User: A methionine in a helix of my target sits against the CDR3 loop of a designed nanobody. The target is a Clostridia protein probably involved in Fe2+ transport, or possibly one domain of it.

Target: MLKKGGIVLPLSMLPPGKKAVVVDIIGGESIRRRLIDMGIVRGVEILVVKNDVGPLIVGVGEMRFALGFGMAQKILVEEL

Starting nanobody: QVQLVESGGGLVQPGGSLRLSCAASGFTLSDYLMGWFRQDPGKEREFVAALLWSTGNTAYADSVKGRFTISRDNAKNTLYLQMNNPKPEDTAVYYCARYDITRRNDRYSLYDYWGQGTQVTVSS

Co-folded model of the target and the binder:
């Protein structure tokens, strides 16, 4: 259950196994369009599958995506 | 030493406007995501808006989008929150905070410094 006023942080900060909901994207039109194509928009739940030294691996529903660190820094999420 | 000093709070009527300022010193802002948060007594702090200092790009909580505007004055190292059309539910202590965006998978190094806050009271 998403609690209003919860911790909001860049997706790049979450450890593997953590779920979060997208609050907003801190980026220009190009990154917003790329994320929209992946289904990553405000209100969507994301699972962090892998977050170590390379791209993050994230889950949106049944799908899995590799997100570069710079892209993940620009996705603000609220931790579940 | 790092300082974030909020100012500009006060009493405002519904439908009016108020601008908050956060003067920053003691660090290089270009490495930081700067944010405004707010808190009612007895509640958790609520995200309001954020600005990535290096680019000026912004993000907002749904509850304030279209009414509040976060901005910066790079020459003065000052973050602003313009509050238009405030509502009684916007009544809170407002805090500015910084977050080092170069960190990764380090949830415990969240927003590492906060100001002392400035009270905003919306009443009629």
């Amino acid at each position: 259950m998403l609690k209003k006023g919860g911790i909001v942080l860049p997706l790049s900060m979450l450890p593997p196994g953590k779920k979060a909901v997208v609050v907003d994207i801190i980026g220009g039109e190009s990154i917003r369009r790329r994320l929209i194509d992946m289904g990553i928009v405000r209100g969507v739940e994301i699972l962090v599958v892998k977050n170590d030294v390379g791209p993050l691996i994230v889950g949106v529903g049944e799908m899995r995506f590799a997100l570069g660190f710079g892209m993940a820094q620009k996705i603000l999420v609220e931790e579940l | 030493q790092v300082q974030l000093v909020e100012s500009g709070g006060g009493l405002v009527q519904p439908g009016g406007s108020l601008r908050l300022s956060c003067a920053a010193s003691g660090f290089t802002l270009s490495d930081y995501l700067m944010g405004w948060f707010r808190q009612d007594p007895g509640k958790e702090r609520e995200f309001v808006a954020a600005l990535l200092w290096s680019t000026g790009n912004t993000a907002y909580a749904d509850s304030v989008k279209g009414r509040f505007t976060i901005s910066r004055d790079n020459a003065k190292n000052t973050l602003y929150l313009q509050m238009n059309n405030p509502k009684p539910e916007d009544t809170a202590v407002y805090y500015c905070a910084r977050y080092d965006i170069t960190r990764r998978n380090d949830r415990y190094s969240l927003y590492d410094y906060w100001g002392q806050g400035t009270q905003v009271t919306v009443s009629s």

How do they fit together?

Reply: The structures and every effect on binding are computational calls from a predicted interface, not measurements. Numbering is sequential along each chain, with no antibody scheme.

That methionine is target Met13. The binder's CDR3 packs against it and hydrogen bonds to its backbone, while CDR1 and CDR2 meet target Ile26. In the framework, binder Phe47 covers target Val8, Val23 and Leu76. This nanobody is the first baseline, meaning the best design so far, on which swaps are made.

User: Is swapping binder Ala59 to Asn and Asn105 to Asp bad news for binding?

Reply: Yes, the prediction is far worse. In the baseline, Ala59 in CDR2 rests on target Asp24, and Asn105 in CDR3 hydrogen bonds to the backbone of target Ser12 and Asn51. The variant has no reliable placement. Asp lacks Asn's side-chain hydrogen bond donor, which may matter, but either swap could be responsible.

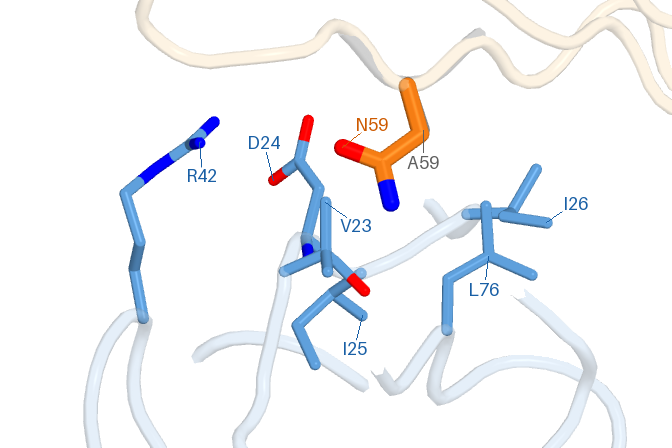
Ala59 to Asn on the baseline pose, with the old side chain gray, the new one orange, and target residues including Asp24 and Ile26 blue. Here and below, any dashes link polar atoms that lie close in one sampled model; the text counts only contacts that most of the models share.

User: Label Arg104 to Asp with Asp106 to Leu as gain, loss or neutral.

Reply: A large predicted loss. Arg104 in CDR3 hydrogen bonds to target Asn51 and the backbone of Asp52 and Gly54, and lies against Val53 and Phe69. Binder Asp106 bonds backbone to backbone with target Met13. The new contacts are uncertain, but a short, acidic Asp probably cannot replace arginine's reach and donors.

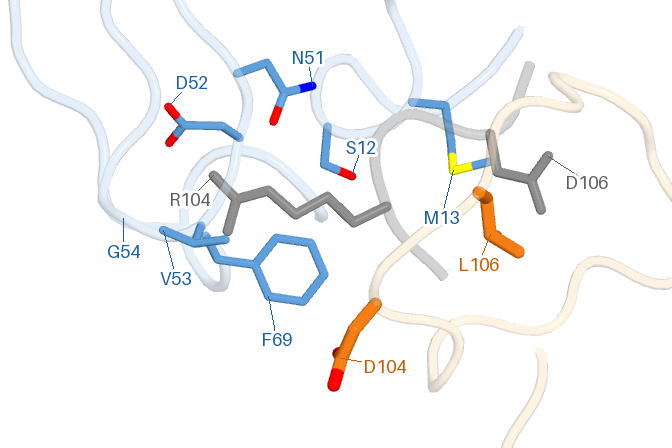
Arg104 to Asp and Asp106 to Leu, overlaid near target Met13, Asn51 and Phe69.

User: Would Arg104 to Asp with Asn105 to Gly bind weaker than the baseline, or stronger?

Reply: Much weaker, by prediction, with no settled arrangement on the target. Both binder side chains that engage target Asn51 are replaced, and glycine may also loosen the stretch of loop that pairs with target Ser12.

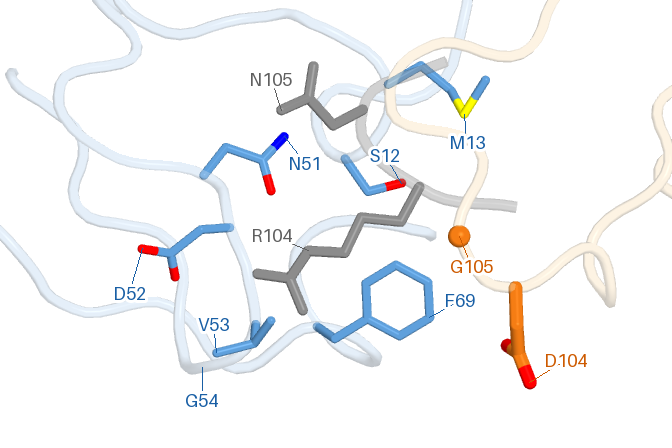
Arg104 to Asp and Asn105 to Gly, overlaid near target Ser12, Asn51 and Gly54.

User: With Leu52 to Val and Arg107 to Ile, would binding suffer?

Reply: Yes, predicted binding suffers badly. Leu52 in CDR2 only grazes target Ile26 and Lys74, whereas Arg107 in CDR3 forms a salt bridge with target Glu79. No dependable complex emerges. Uncharged Ile cannot keep that bridge, a plausible cost, though Val52 may contribute.

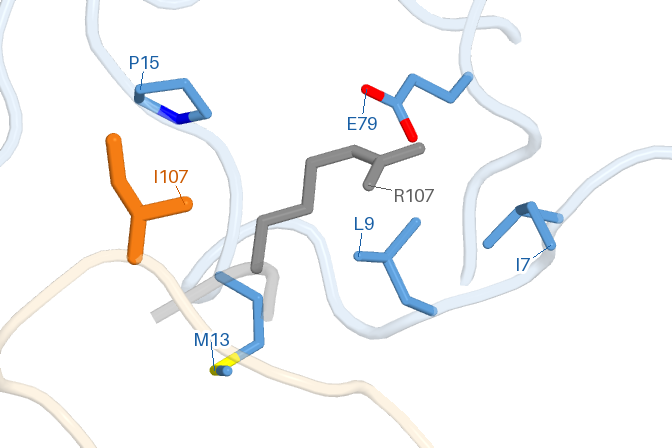
Arg107 to Ile, overlaid near target Pro15 and Glu79.

User: Is Tyr99 to Trp with Tyr111 to Ala bad news?

Reply: Yes, very bad news in the prediction. Both sit in CDR3, where Tyr99 leans on target Pro10 and Met13 and Tyr111 brushes target Val8. The variant's position is unresolved. Trp may be too bulky here, and Ala may withdraw support from the loop.

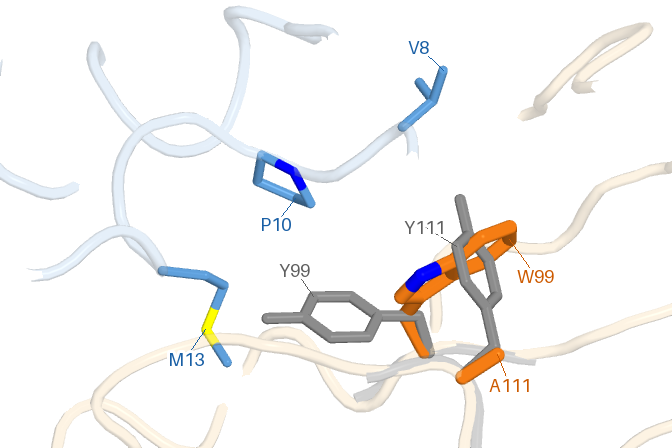
Tyr99 to Trp and Tyr111 to Ala, overlaid near target Val8, Pro10 and Met13.

User: Gain, loss or neutral for Leu52 to Asn with Leu110 to Phe?

Reply: A large computed loss. Leu110 in CDR3 originally sits against target Leu9, and binder Leu52 makes only marginal contact. Without a trustworthy new pose, I can only infer that the rigid ring fits poorly or that polar Asn disturbs packing around CDR2.

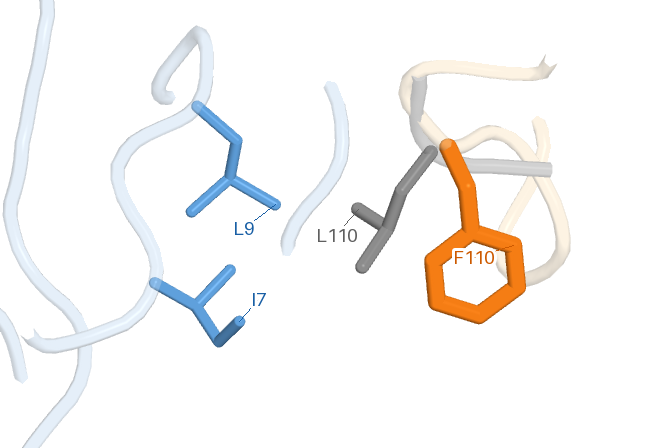
Leu110 to Phe, overlaid near target Ile7 and Leu9.

User: Would Arg104 to Tyr with Asp106 to Trp bind weaker or stronger?

Reply: Far weaker is the expectation, and the binder finds no clear seat. Tyr could in principle lie against target Phe69, but is unlikely to reproduce arginine's hydrogen bonds around target Asn51. Trp might also crowd the backbone pairing with target Met13.

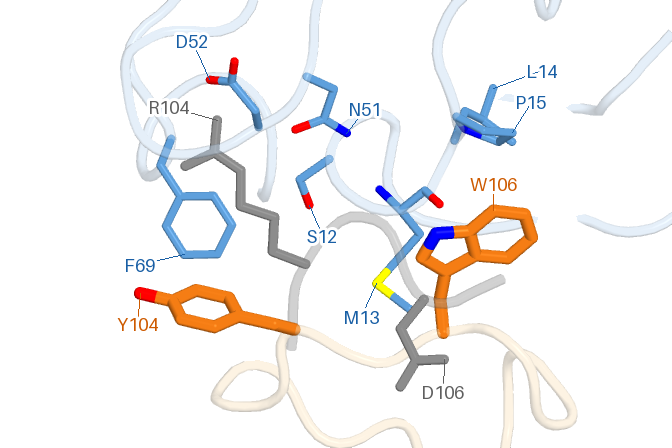
Arg104 to Tyr and Asp106 to Trp, overlaid near target Met13, Asn51 and Phe69.

User: Would binding suffer with Thr58 to Gln and Asp106 to Lys?

Reply: Yes, predicted binding suffers, though less severely than in the preceding designs. Thr58 in CDR2 skims target Ile25, Ile26 and Arg32, and binder Asp106 holds target Met13 through its backbone, which Lys also has. The new pose is uncertain, and these contacts do not explain the drop.

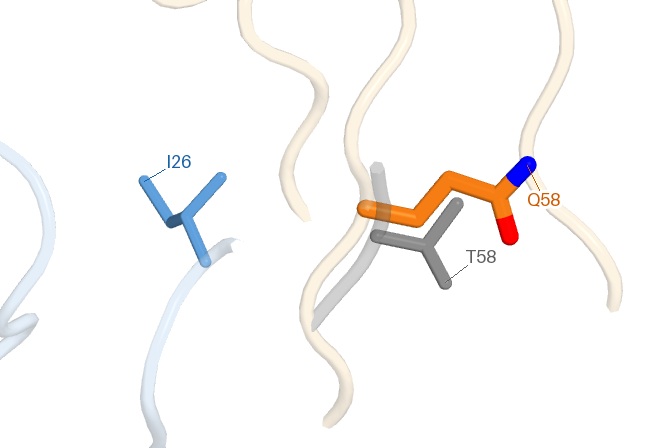
Thr58 to Gln beside target Ile26.

User: Is Leu33 to Tyr with Asn105 to Ser bad news?

Reply: Yes, modelled binding is far worse, with no convincing pose. Leu33 in CDR1 makes a hydrophobic contact with target Ile26 that a larger, flat Tyr may not match. The shorter Ser may also miss Asn105's contacts with target Pro15 and Asn51.

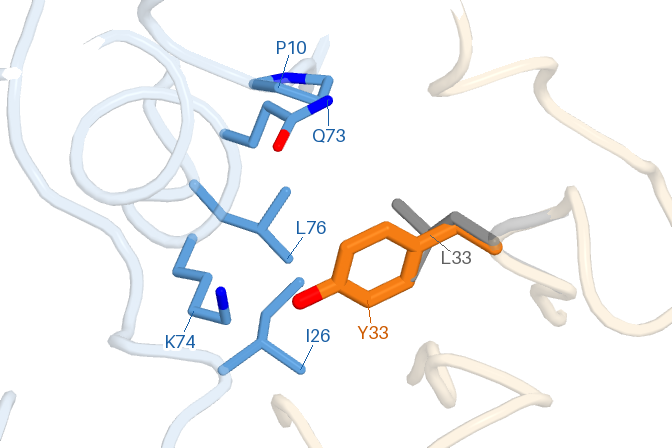
Leu33 to Tyr, overlaid near target Pro10, Ile26 and Leu76.

User: How would you label Leu33 to Ile with Thr102 to Asp?

Reply: As a large predicted loss. Thr102 in CDR3 lightly touches target Phe69 and Gln73, and the variant's contacts cannot be assigned. Ile branches closer to the backbone than Leu, perhaps altering the fit against target Ile26, while Asp adds a charge with no evident partner.

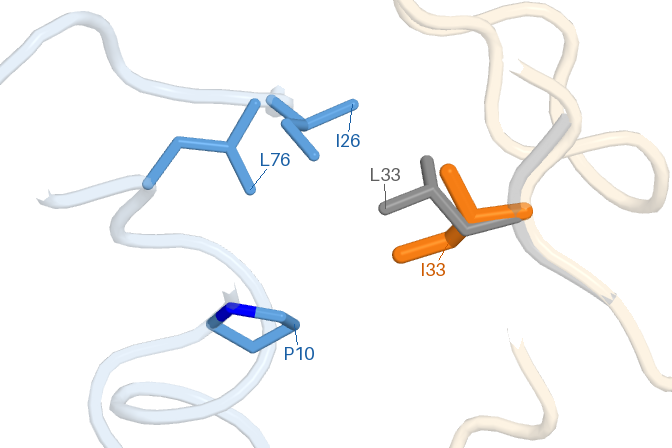
Leu33 to Ile, overlaid near target Pro10, Ile26 and Leu76.

User: Would Tyr99 to Ile with Ser109 to Asp bind weaker or stronger?

Reply: Stronger, according to the prediction, so this design becomes the baseline. Where Tyr99 presses on target Pro10 and Met13, Ile only grazes them and target Leu9. Ser109 in CDR3 brushes target Met13, while Asp has no consistent partner. Elsewhere, binder Leu110 gains packing on target Met13, and binder Arg107 loses its packing on target Glu79. The loop may settle more comfortably around a smaller residue 99, but the contacts do not clearly explain the gain.

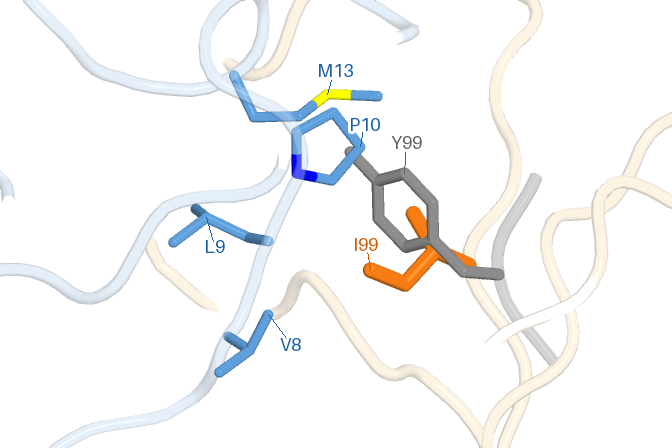
Tyr99 to Ile beside target Leu9, Pro10 and Met13.

User: On that baseline, would binding suffer with Asp100 to Tyr and Arg104 to Phe?

Reply: Yes, computed binding falls sharply. Asp100 in CDR3 scarcely meets target Met13, while binder Arg104 still hydrogen bonds to target Asn51 and the Gly54 backbone and rests on Phe69. The variant cannot be placed reliably. Phe has no side-chain donors, which probably hurts, though the added bulk at 100 could too.

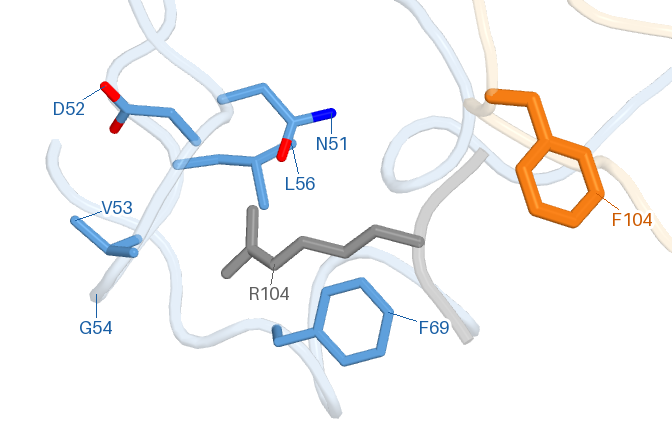
Arg104 to Phe, overlaid near target Asn51, Gly54 and Phe69.

User: Is Thr58 to Asp with Asn105 to Ser bad news?

Reply: Yes, the prediction is far worse and leaves the pose undetermined. In this baseline, binder Asn105 only brushes target Met13, and binder Thr58 skims target Ile25 through Gly27 and Arg32. Such light contacts explain little, so an effect on loop shape is only a guess.

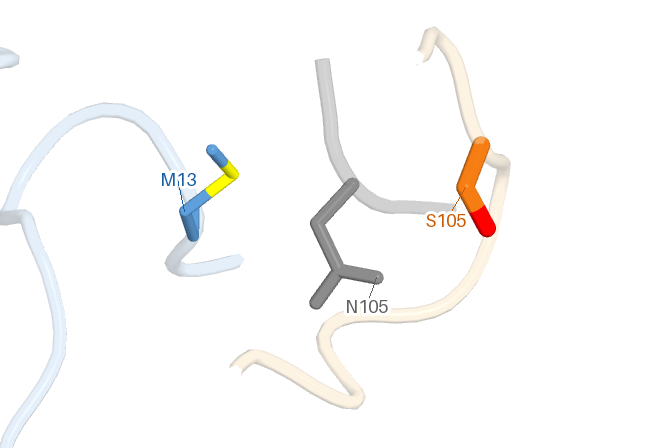
Asn105 to Ser, overlaid near target Met13.

User: Label Arg103 to Lys with Leu110 to Ser as gain, loss or neutral.

Reply: A predicted gain, and both CDR3 swaps join Ile99 and Asp109 in the baseline. Arg103 only skirts target Met13 and Phe69, whereas Lys keeps the charge and packs against Met13. Ser110 gives up leucine's contact with target Leu9 but stays on Met13. Binder Arg107 gains a backbone hydrogen bond with target Met13 and recovers its packing on Glu79. Smaller side chains may let the loop sit closer, though neither swap can be credited alone.

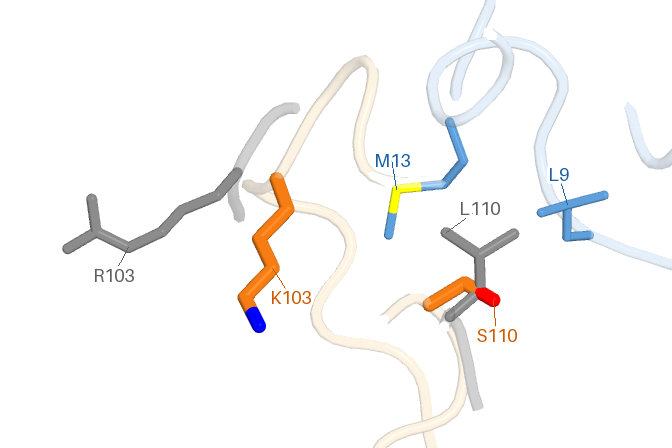
Leu110 to Ser and Arg103 to Lys beside target Leu9 and Met13.

User: Would Ala59 to Gly with Ser110 to Glu bind weaker than this baseline, or stronger?

Reply: Much weaker, as modelled, with no secure placement. Binder Ala59 now rests on target Asp24 and Ile26, and Gly removes its methyl group. Glu brings length and charge where Ser110 meets the target's hydrophobic Met13. Either could plausibly spoil the fit.

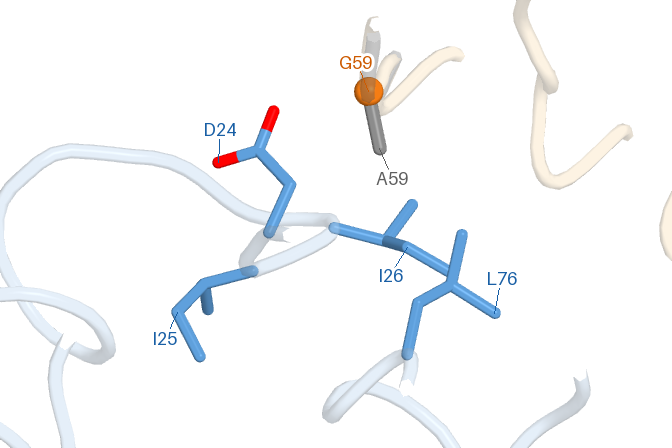
Ala59 to Gly, overlaid near target Asp24 and Ile26.

User: With Leu33 to Met and Ser110 to Leu, would binding suffer?

Reply: Yes, predicted binding suffers greatly, and the new contacts are unclear. Binder Leu33 nestles against target Pro10 and Ile26, and binder Ser110 against target Met13. Earlier baselines accommodate Leu110, casting suspicion on the more flexible Met33, but Leu110 might fit differently alongside Lys103.

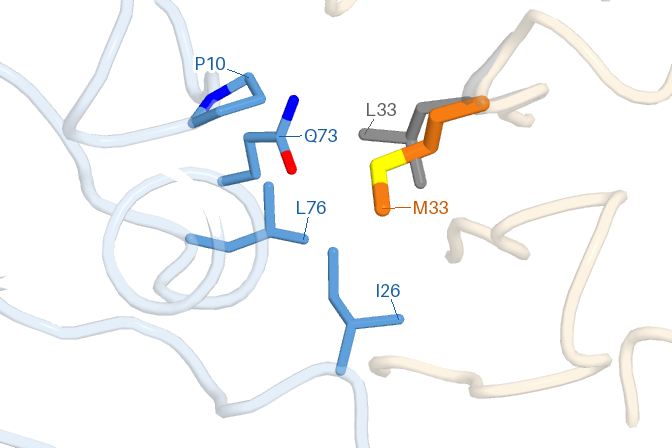
Leu33 to Met, overlaid near target Pro10, Ile26 and Leu76.

User: Which design is best overall?

Reply: The one carrying Tyr99 to Ile, Arg103 to Lys, Ser109 to Asp and Leu110 to Ser. It is predicted to bind far better than the start, with a confidently modelled interface.

Its sequence: QVQLVESGGGLVQPGGSLRLSCAASGFTLSDYLMGWFRQDPGKEREFVAALLWSTGNTAYADSVKGRFTISRDNAKNTLYLQMNNPKPEDTAVYYCARIDITKRNDRYDSYDYWGQGTQVTVSS

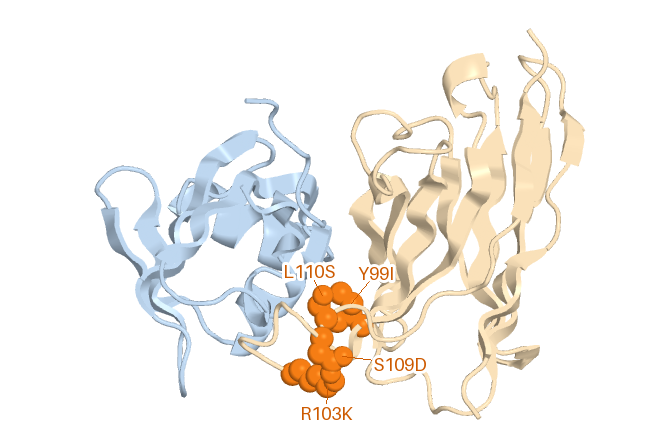
The whole final complex, with the target pale blue, the binder pale orange and the side chains that differ from the start as orange spheres.

User: What does this target want from a binder?

Reply: The predictions favor a CDR3 fitted closely around target Met13. The backbone of binder residues 105 to 107 pairs with target Ser12 and Met13, binder Lys103 and Ser110 pack on that methionine, and the binder's aliphatic Ile99 meets target Pro10. They also favor hydrogen bond donors, Arg104 and Asn105, at the target's Asn51 loop, and a positive Arg107 opposite target Glu79.

Hydrophobic contacts carry much of the rest: binder Leu33 and the small Ala59 on target Ile26, binder Tyr111 on target Ile7, and binder Phe47 on target Val8, Val23 and Leu76. Binder Asp62 adds a salt bridge to target Arg42, though no swap tests 47 or 62.

The predictions argue against acidic or aromatic residues at binder position 104, replacing Leu33, Asn105 or Asp106, and introducing Trp at 99 or Phe or Glu at 110. Every design pairs its swaps, so each preference at a single position remains an inference.